A methionine sits on a helix of the putative P27 family phage terminase small subunit from Bacillales, with greasy side chains around it and an aspartate and an asparagine close by. That protein is our target, and the binder is a nanobody. All the structures and binding effects described here are computed, and none has been measured.

The target sequence: MAHEYKPKNIRKKAAKDVFYTLANELEKVNKLNDKTYLIINNFALLEQIKLDLIDDIRARGVVELFKNGSQEMMRDNKSVDKVMNTIERQRRLLAELRLTPASEREIVGMVATVEESDEFEKY

The starting nanobody: QLQLVESGGGLVQAGGSLRLSCTASGSTFLMGWFRQGPGKEREFVASIVVALGVLYYVDSVKGRFTISRDNAKNTLYLQMNSLKSEDTAVYYCAARADERGAGFTHWGKGTRVTVSS

Co-folded model of the target and the binder:
Amino acid sequence: MAHEYKPKNIRKKAAKDVFYTLANELEKVNKLNDKTYLIINNFALLEQIKLDLIDDIRARGVVELFKNGSQEMMRDNKSVDKVMNTIERQRRLLAELRLTPASEREIVGMVATVEESDEFEKY
Amino acid sequence: QLQLVESGGGLVQAGGSLRLSCTASGSTFLMGWFRQGPGKEREFVASIVVALGVLYYVDSVKGRFTISRDNAKNTLYLQMNSLKSEDTAVYYCAARADERGAGFTHWGKGTRVTVSS
């Protein structure tokens, strides 16, 4: 470990990588401390949760067939809304860290999000 | 006022392939395909969460059907391979424009697919 802070309650490698990248960027500017540790750990935990929610959407889709007695109905997979909420919460946490523009771009490039790899440039 | 226009339906032999298209008149958050076979209820086939690029297929079409999207044209495609007689249906494009909401709110008129033996 390059520093004393470690990810807590995070099992996914992609989420751990986000934690360590955030920690390293804060260390560069002497902003890694107990307060910012809580922020980056929450950010990384949200990344793990988001990845699990995306996996659920891939497994069950955006709607699911629901039986109620003899009736079959379509209902929303709530994971879709939860992913969008997680993205917004991560945006707020990232803003609190007040990273340099370069550091912020690095983190944004690492997280699961709307993946338009500049679709307008390709089409 | 979101409008959805399907095309690409037709008659095809069992084992054949067909590609359906659905062009949306505006932005979409969700898009998907449903189908209704003769004497059957409309059933879900496949979807994409456009904002996330996340795809889903029902088990009966996995490995045979592929969704893709041309974002510049606002067009969703359904590539149907290894077609079976039970795939005979009117195929409907469905969408929701709003990030928040329930289900699919807009529907195309459908395009008929007939799979002959």

Residues are numbered sequentially along each chain, not by an antibody scheme, which makes that methionine M84. In the starting model, binder F29 and E99 rest against it, while binder L30, V49 and F104 gather around V62 on a target loop. Each trial mutates the baseline, meaning the best design so far, and is compared with it.

Y56R probably leaves the nanobody binding less tightly. The tyrosine lies against target A59, R60 and G61, where a helix runs into a loop, and with arginine the model finds no reliable placement for the binder. A flat ring may suit this surface better than a flexible, positive side chain next to the target's own R60.

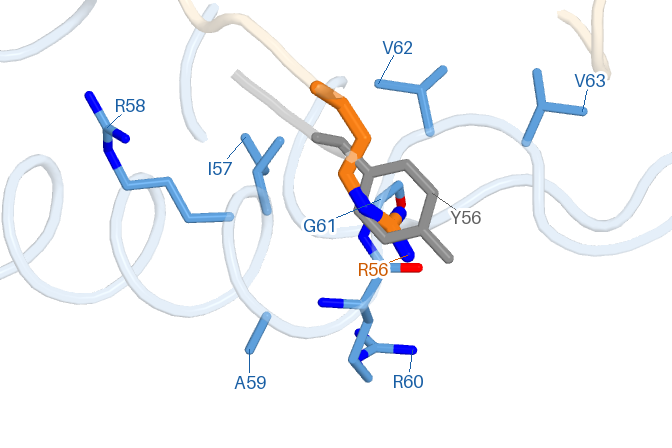
Y56R beside target residues I57 through V63, with the old side chain in gray, the new one in orange and the target's residues in blue. In every panel, a dashed line is a polar contact in that particular model; the discussion ignores those that don't recur across predictions.

The next trial is V54F, and predicted binding worsens. Binder V54 nestles against I57 and R58 on that same target helix, whereas the phenylalanine variant has no dependable pose. Both side chains are hydrophobic, so the likely problem is too little room for a ring.

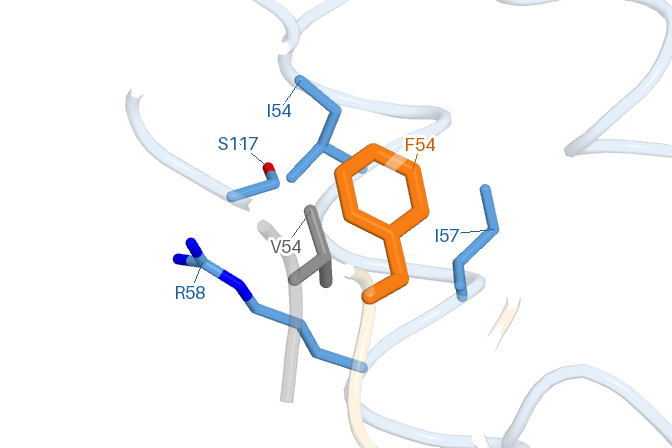
V54F with target I54, I57, R58 and S117.

For L52Y, the computed verdict is detrimental. The leucine touches target V83, next door to M84, and with tyrosine the docking becomes uncertain. A longer, rigid side chain with a polar tip may fit poorly against this nonpolar helix face.

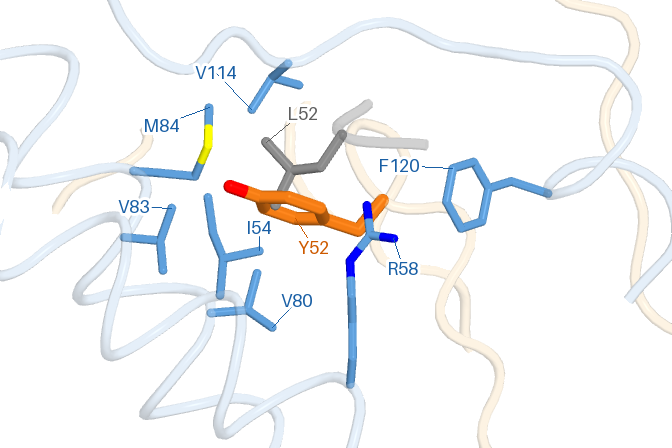
L52Y among target residues including I54, V80, V83 and M84.

R96I is expected to loosen binding. Binder R96 only grazes target D76, yet the isoleucine variant cannot be placed with confidence. So light a contact explains little, although opposite charges can attract without close packing, and isoleucine gives up that attraction.

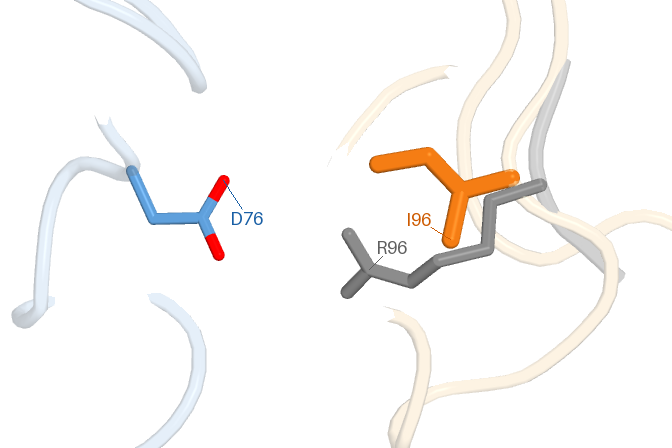
R96I near target D76, with the variant laid onto the earlier design's pose.

With A51F, predicted binding holds. The alanine skims target V114 and E115, while the phenylalanine reaches M84 and I87, and binder L55 picks up target Y123. The added packing brings no clear advantage, so the starting design remains the baseline.

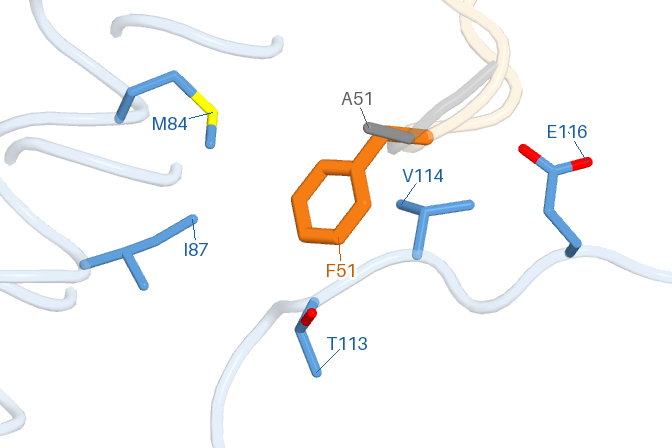
A51F with target M84, I87, T113, V114 and E116.

The model judges E99R beneficial. The glutamate leans on target M84, putting a negative charge in the neighborhood of target D81. Arginine keeps the M84 contact and adds a salt bridge to D81 and a hydrogen bond to target N85, a better chemical match that plausibly accounts for the gain. Elsewhere, binder R100 loses its own hydrogen bond to N85, binder F44 lets go of target V63, and binder V49 gains target V80. E99R joins the baseline.

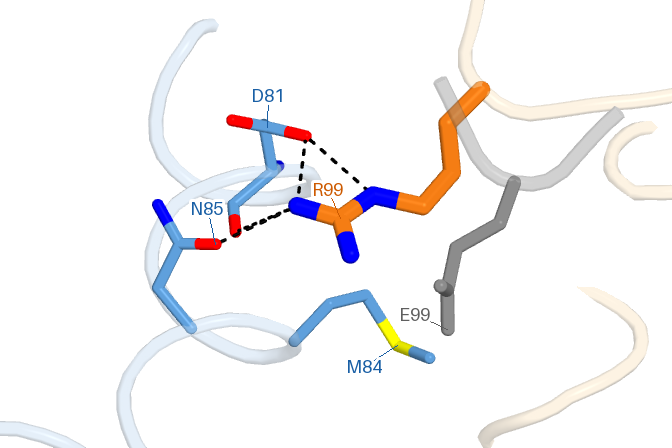
E99R with target D81, M84 and N85.

V49L is predicted to tighten binding. The valine sits against target V62 and V80, whereas the longer leucine only brushes those two, along with I57 and V83. The pose shifts, and binder L52 trades target M84 for I87. The local contacts do not explain the improvement, which may come from how the whole nanobody settles. V49L is carried forward.

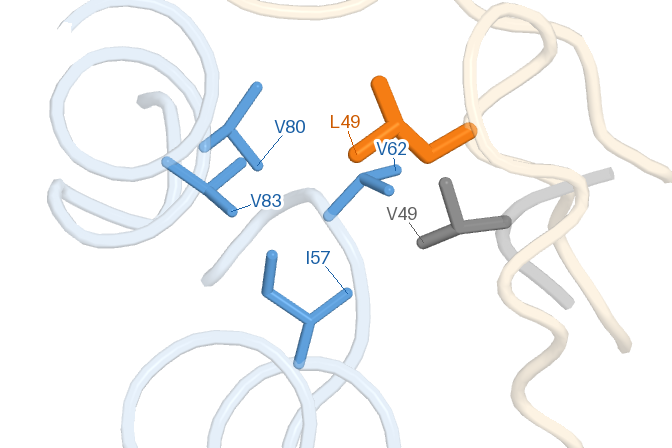
V49L with target I57, V62, V80 and V83.

On this new baseline A51F is tried again, and modelled binding stays about level. Alanine now contacts target M84 and Y123, and phenylalanine adds I87, E119 and F120. Touching more of the target does not necessarily make a better design, and the alanine stays.

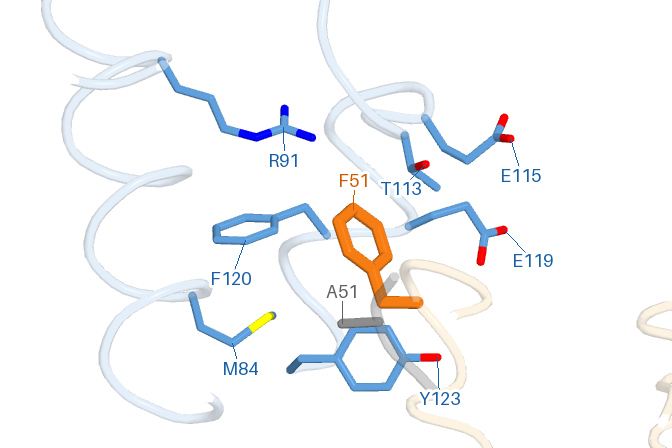
A51F among target residues including M84, E119, F120 and Y123.

V50L/L52I comes out as detrimental in the prediction. Binder V50 has a faint contact with target Y123, and leucine there has no consistent partner. At binder position 52, isoleucine meets the same target residues as leucine: I54, V83 and I87. These small differences offer no clear explanation, and neither mutation can be blamed alone.

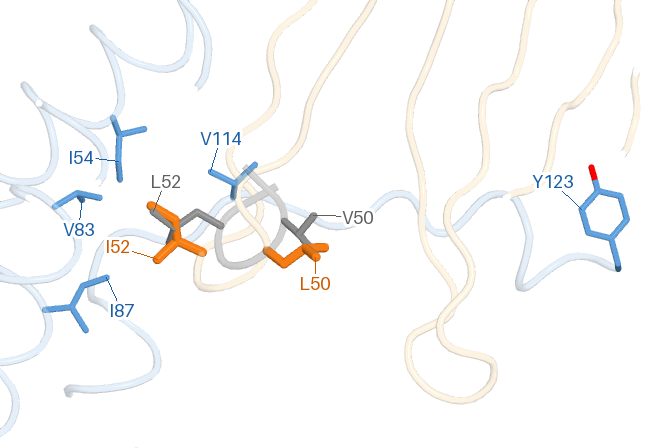
V50L/L52I with target I54, V83, I87, V114 and Y123.

F104I probably weakens the modelled grip. The phenylalanine covers target V62 and V63, while isoleucine contacts target M74 instead, in a shifted pose. Binder N71 gains a hydrogen bond to target E119, but that apparently cannot make up for taking a broad ring off the two valines.

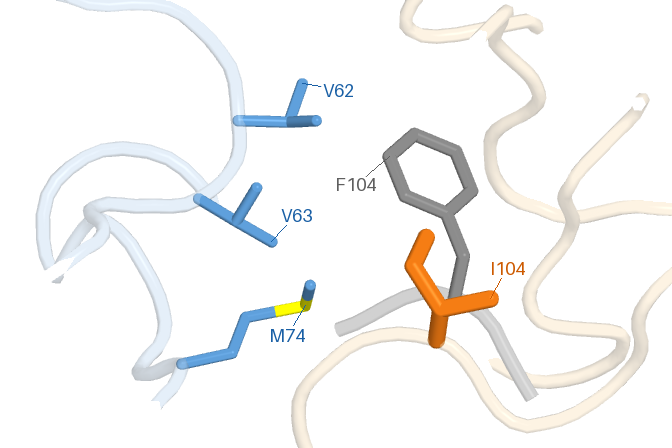
F104I with target V62, V63 and M74.

With L30Q, predicted binding falls sharply. The leucine presses on target V62, and the glutamine variant has no convincing bound arrangement. The two side chains are broadly similar in size, which points to polarity: an amide is costly to bury against a valine side chain that offers no hydrogen bond.

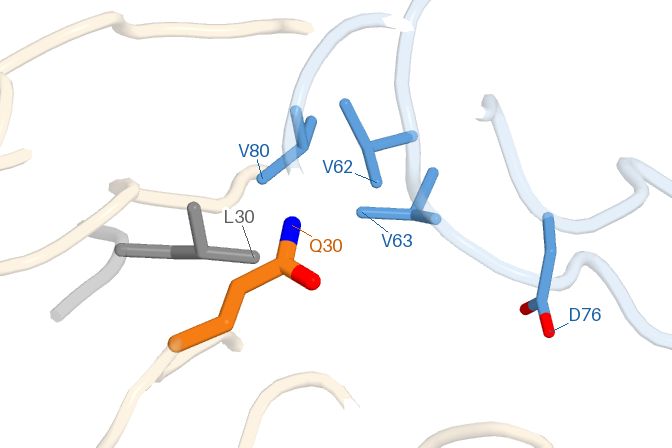
L30Q with target V62, V63, D76 and V80.

The computed verdict on A51F/R99L is strongly detrimental. In the baseline, binder A51 contacts target M84 and Y123. Binder R99 lies along M84, forms a salt bridge with target D81, and hydrogen-bonds to both the D81 backbone and target N85. The double mutant cannot be docked reliably. Since A51F alone makes little difference on this baseline, suspicion falls on R99L, which can make none of those polar links, though the two mutations might also interact.

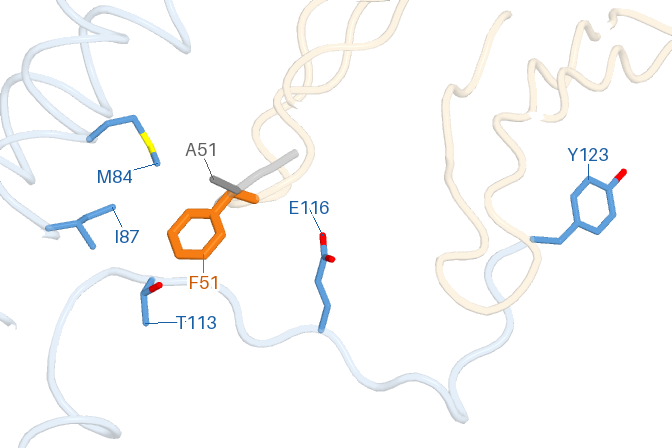
The A51F mutation of this pair, with target M84, I87, T113, E116 and Y123.

L49M is expected to leave binding about as tight as before. In place of leucine's glancing contacts, methionine makes fuller ones with target V80, V83 and M84. This nonpolar patch seems to accept either side chain, and the baseline keeps leucine.

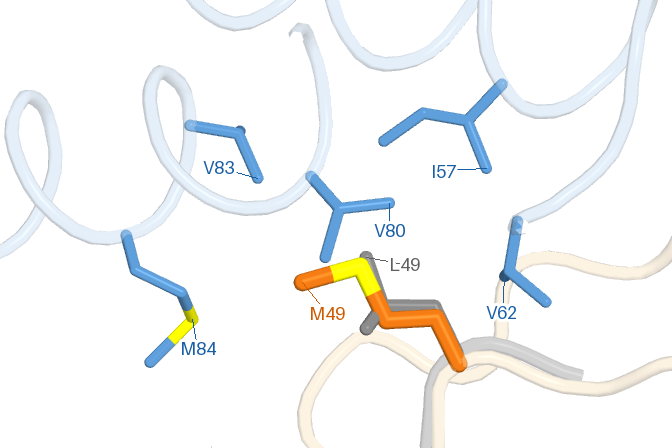
L49M with target I57, V62, V80, V83 and M84.

Next is L30F, where predicted binding holds steady. The ring retains leucine's contact with target V62 and extends to V63 and D76. Taken with L30Q, this suggests that binder position 30 cares more about being hydrophobic than about exact size. The mutation is not kept.

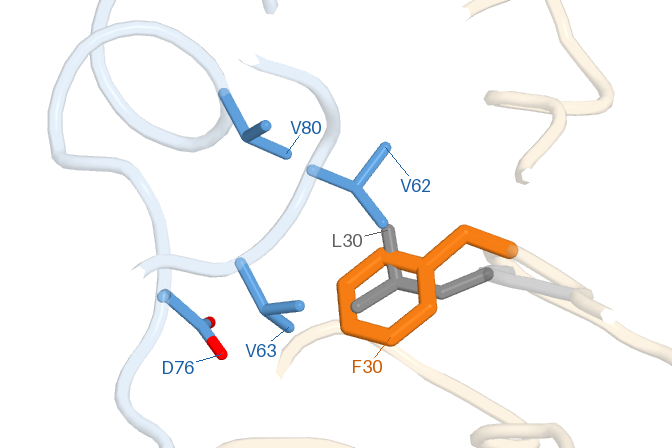
L30F with target V62, V63, D76 and V80.

The model rates R96L/A102M as severely detrimental. In this baseline, binder R96 forms a salt bridge with target D76 and binder A102 just reaches the same aspartate. The variant has no trustworthy pose. Losing the charge pair would fit the earlier R96I result, but a bulky methionine beside D76 could also hurt, and this trial cannot separate the two.

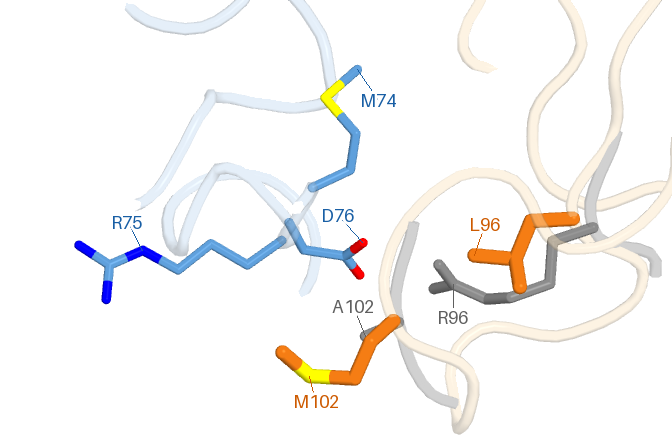
R96L/A102M with target M74, R75 and D76, the variant laid onto the earlier design's pose.

L52Y, repeated on the current baseline, is predicted to leave binding far weaker. Leucine here fits among target I54, V83 and I87, and tyrosine again leaves the binder's placement unresolved. A loss in both backgrounds strengthens the inference that this aliphatic cluster is ill suited to a large ring bearing a hydroxyl.

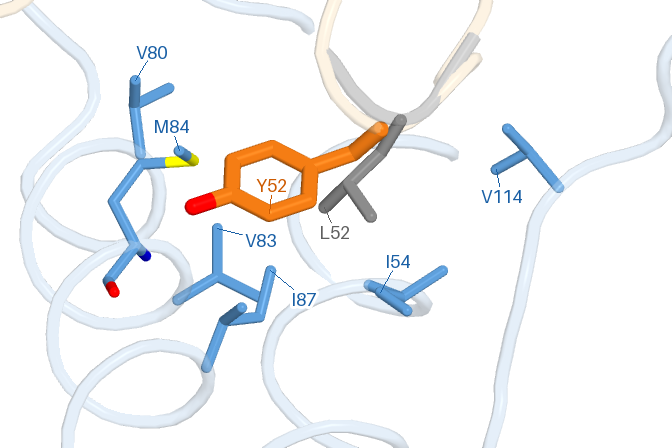
L52Y laid onto the earlier design's pose, with target residues including I54, V83 and I87.

With A51P/G53N, predicted binding improves. Proline keeps alanine's contacts with target M84 and Y123 and adds V114. At binder position 53, neither glycine nor asparagine has a lasting contact with the target. Adding a proline and replacing a glycine can each restrict a backbone, so the loop may hold its binding shape more readily. The credit belongs to the pair, and both mutations are kept.

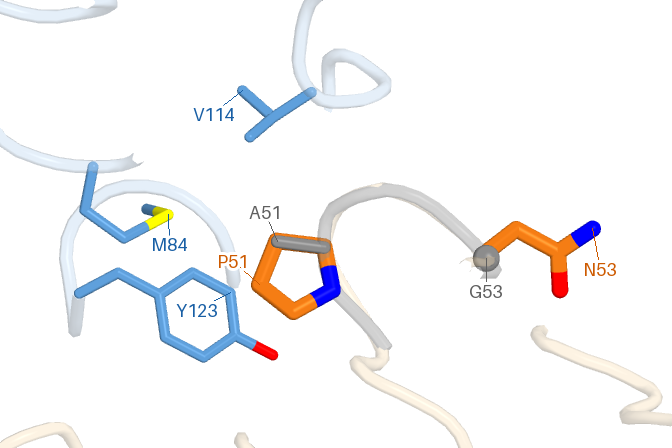
A51P/G53N with target M84, V114 and Y123, the old binder laid onto the new pose.

The best design overall is V49L/A51P/G53N/E99R. It is predicted to bind far better than the start, and its interface is modelled with confidence.

Its sequence: QLQLVESGGGLVQAGGSLRLSCTASGSTFLMGWFRQGPGKEREFVASILVPLNVLYYVDSVKGRFTISRDNAKNTLYLQMNSLKSEDTAVYYCAARADRRGAGFTHWGKGTRVTVSS

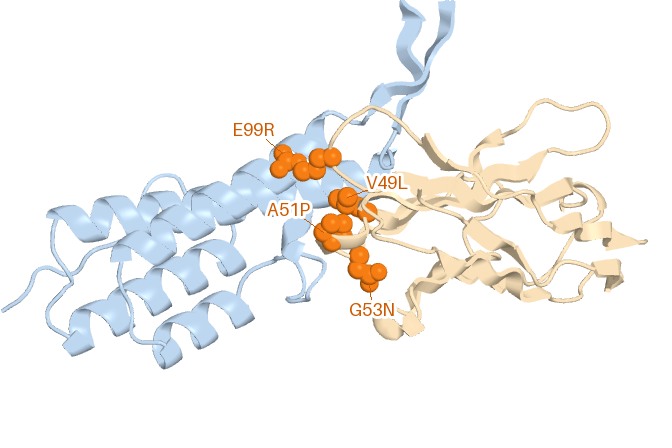
The whole final complex, with the target in pale blue, the binder in pale orange and the side chains that differ from the start as orange spheres.

Against this target, the predictions favor well-fitted hydrophobic side chains together with arginines facing the two aspartates. Binder R96 pairs with target D76, and binder R99 pairs with target D81 while also engaging M84, N85 and Y123. Around target V62 and V63, the preference is for phenylalanine at binder position 104 and leucine or phenylalanine at 30. Along the target's helices, it is for leucine or methionine at binder position 49, leucine at 52, valine at 54 and tyrosine at 56. Binder position 51 tolerates alanine or phenylalanine, and does best as proline accompanied by N53.

Binder S27, T28, F29, F34, N71 and G103 also contact the target in the final model, but no trial tests them. The changes that the predictions warn against are aromatic rings at binder positions 52 and 54, a polar side chain at 30, giving up the rings at 56 and 104, and exchanging the arginines at 96 and 99 for hydrophobic residues.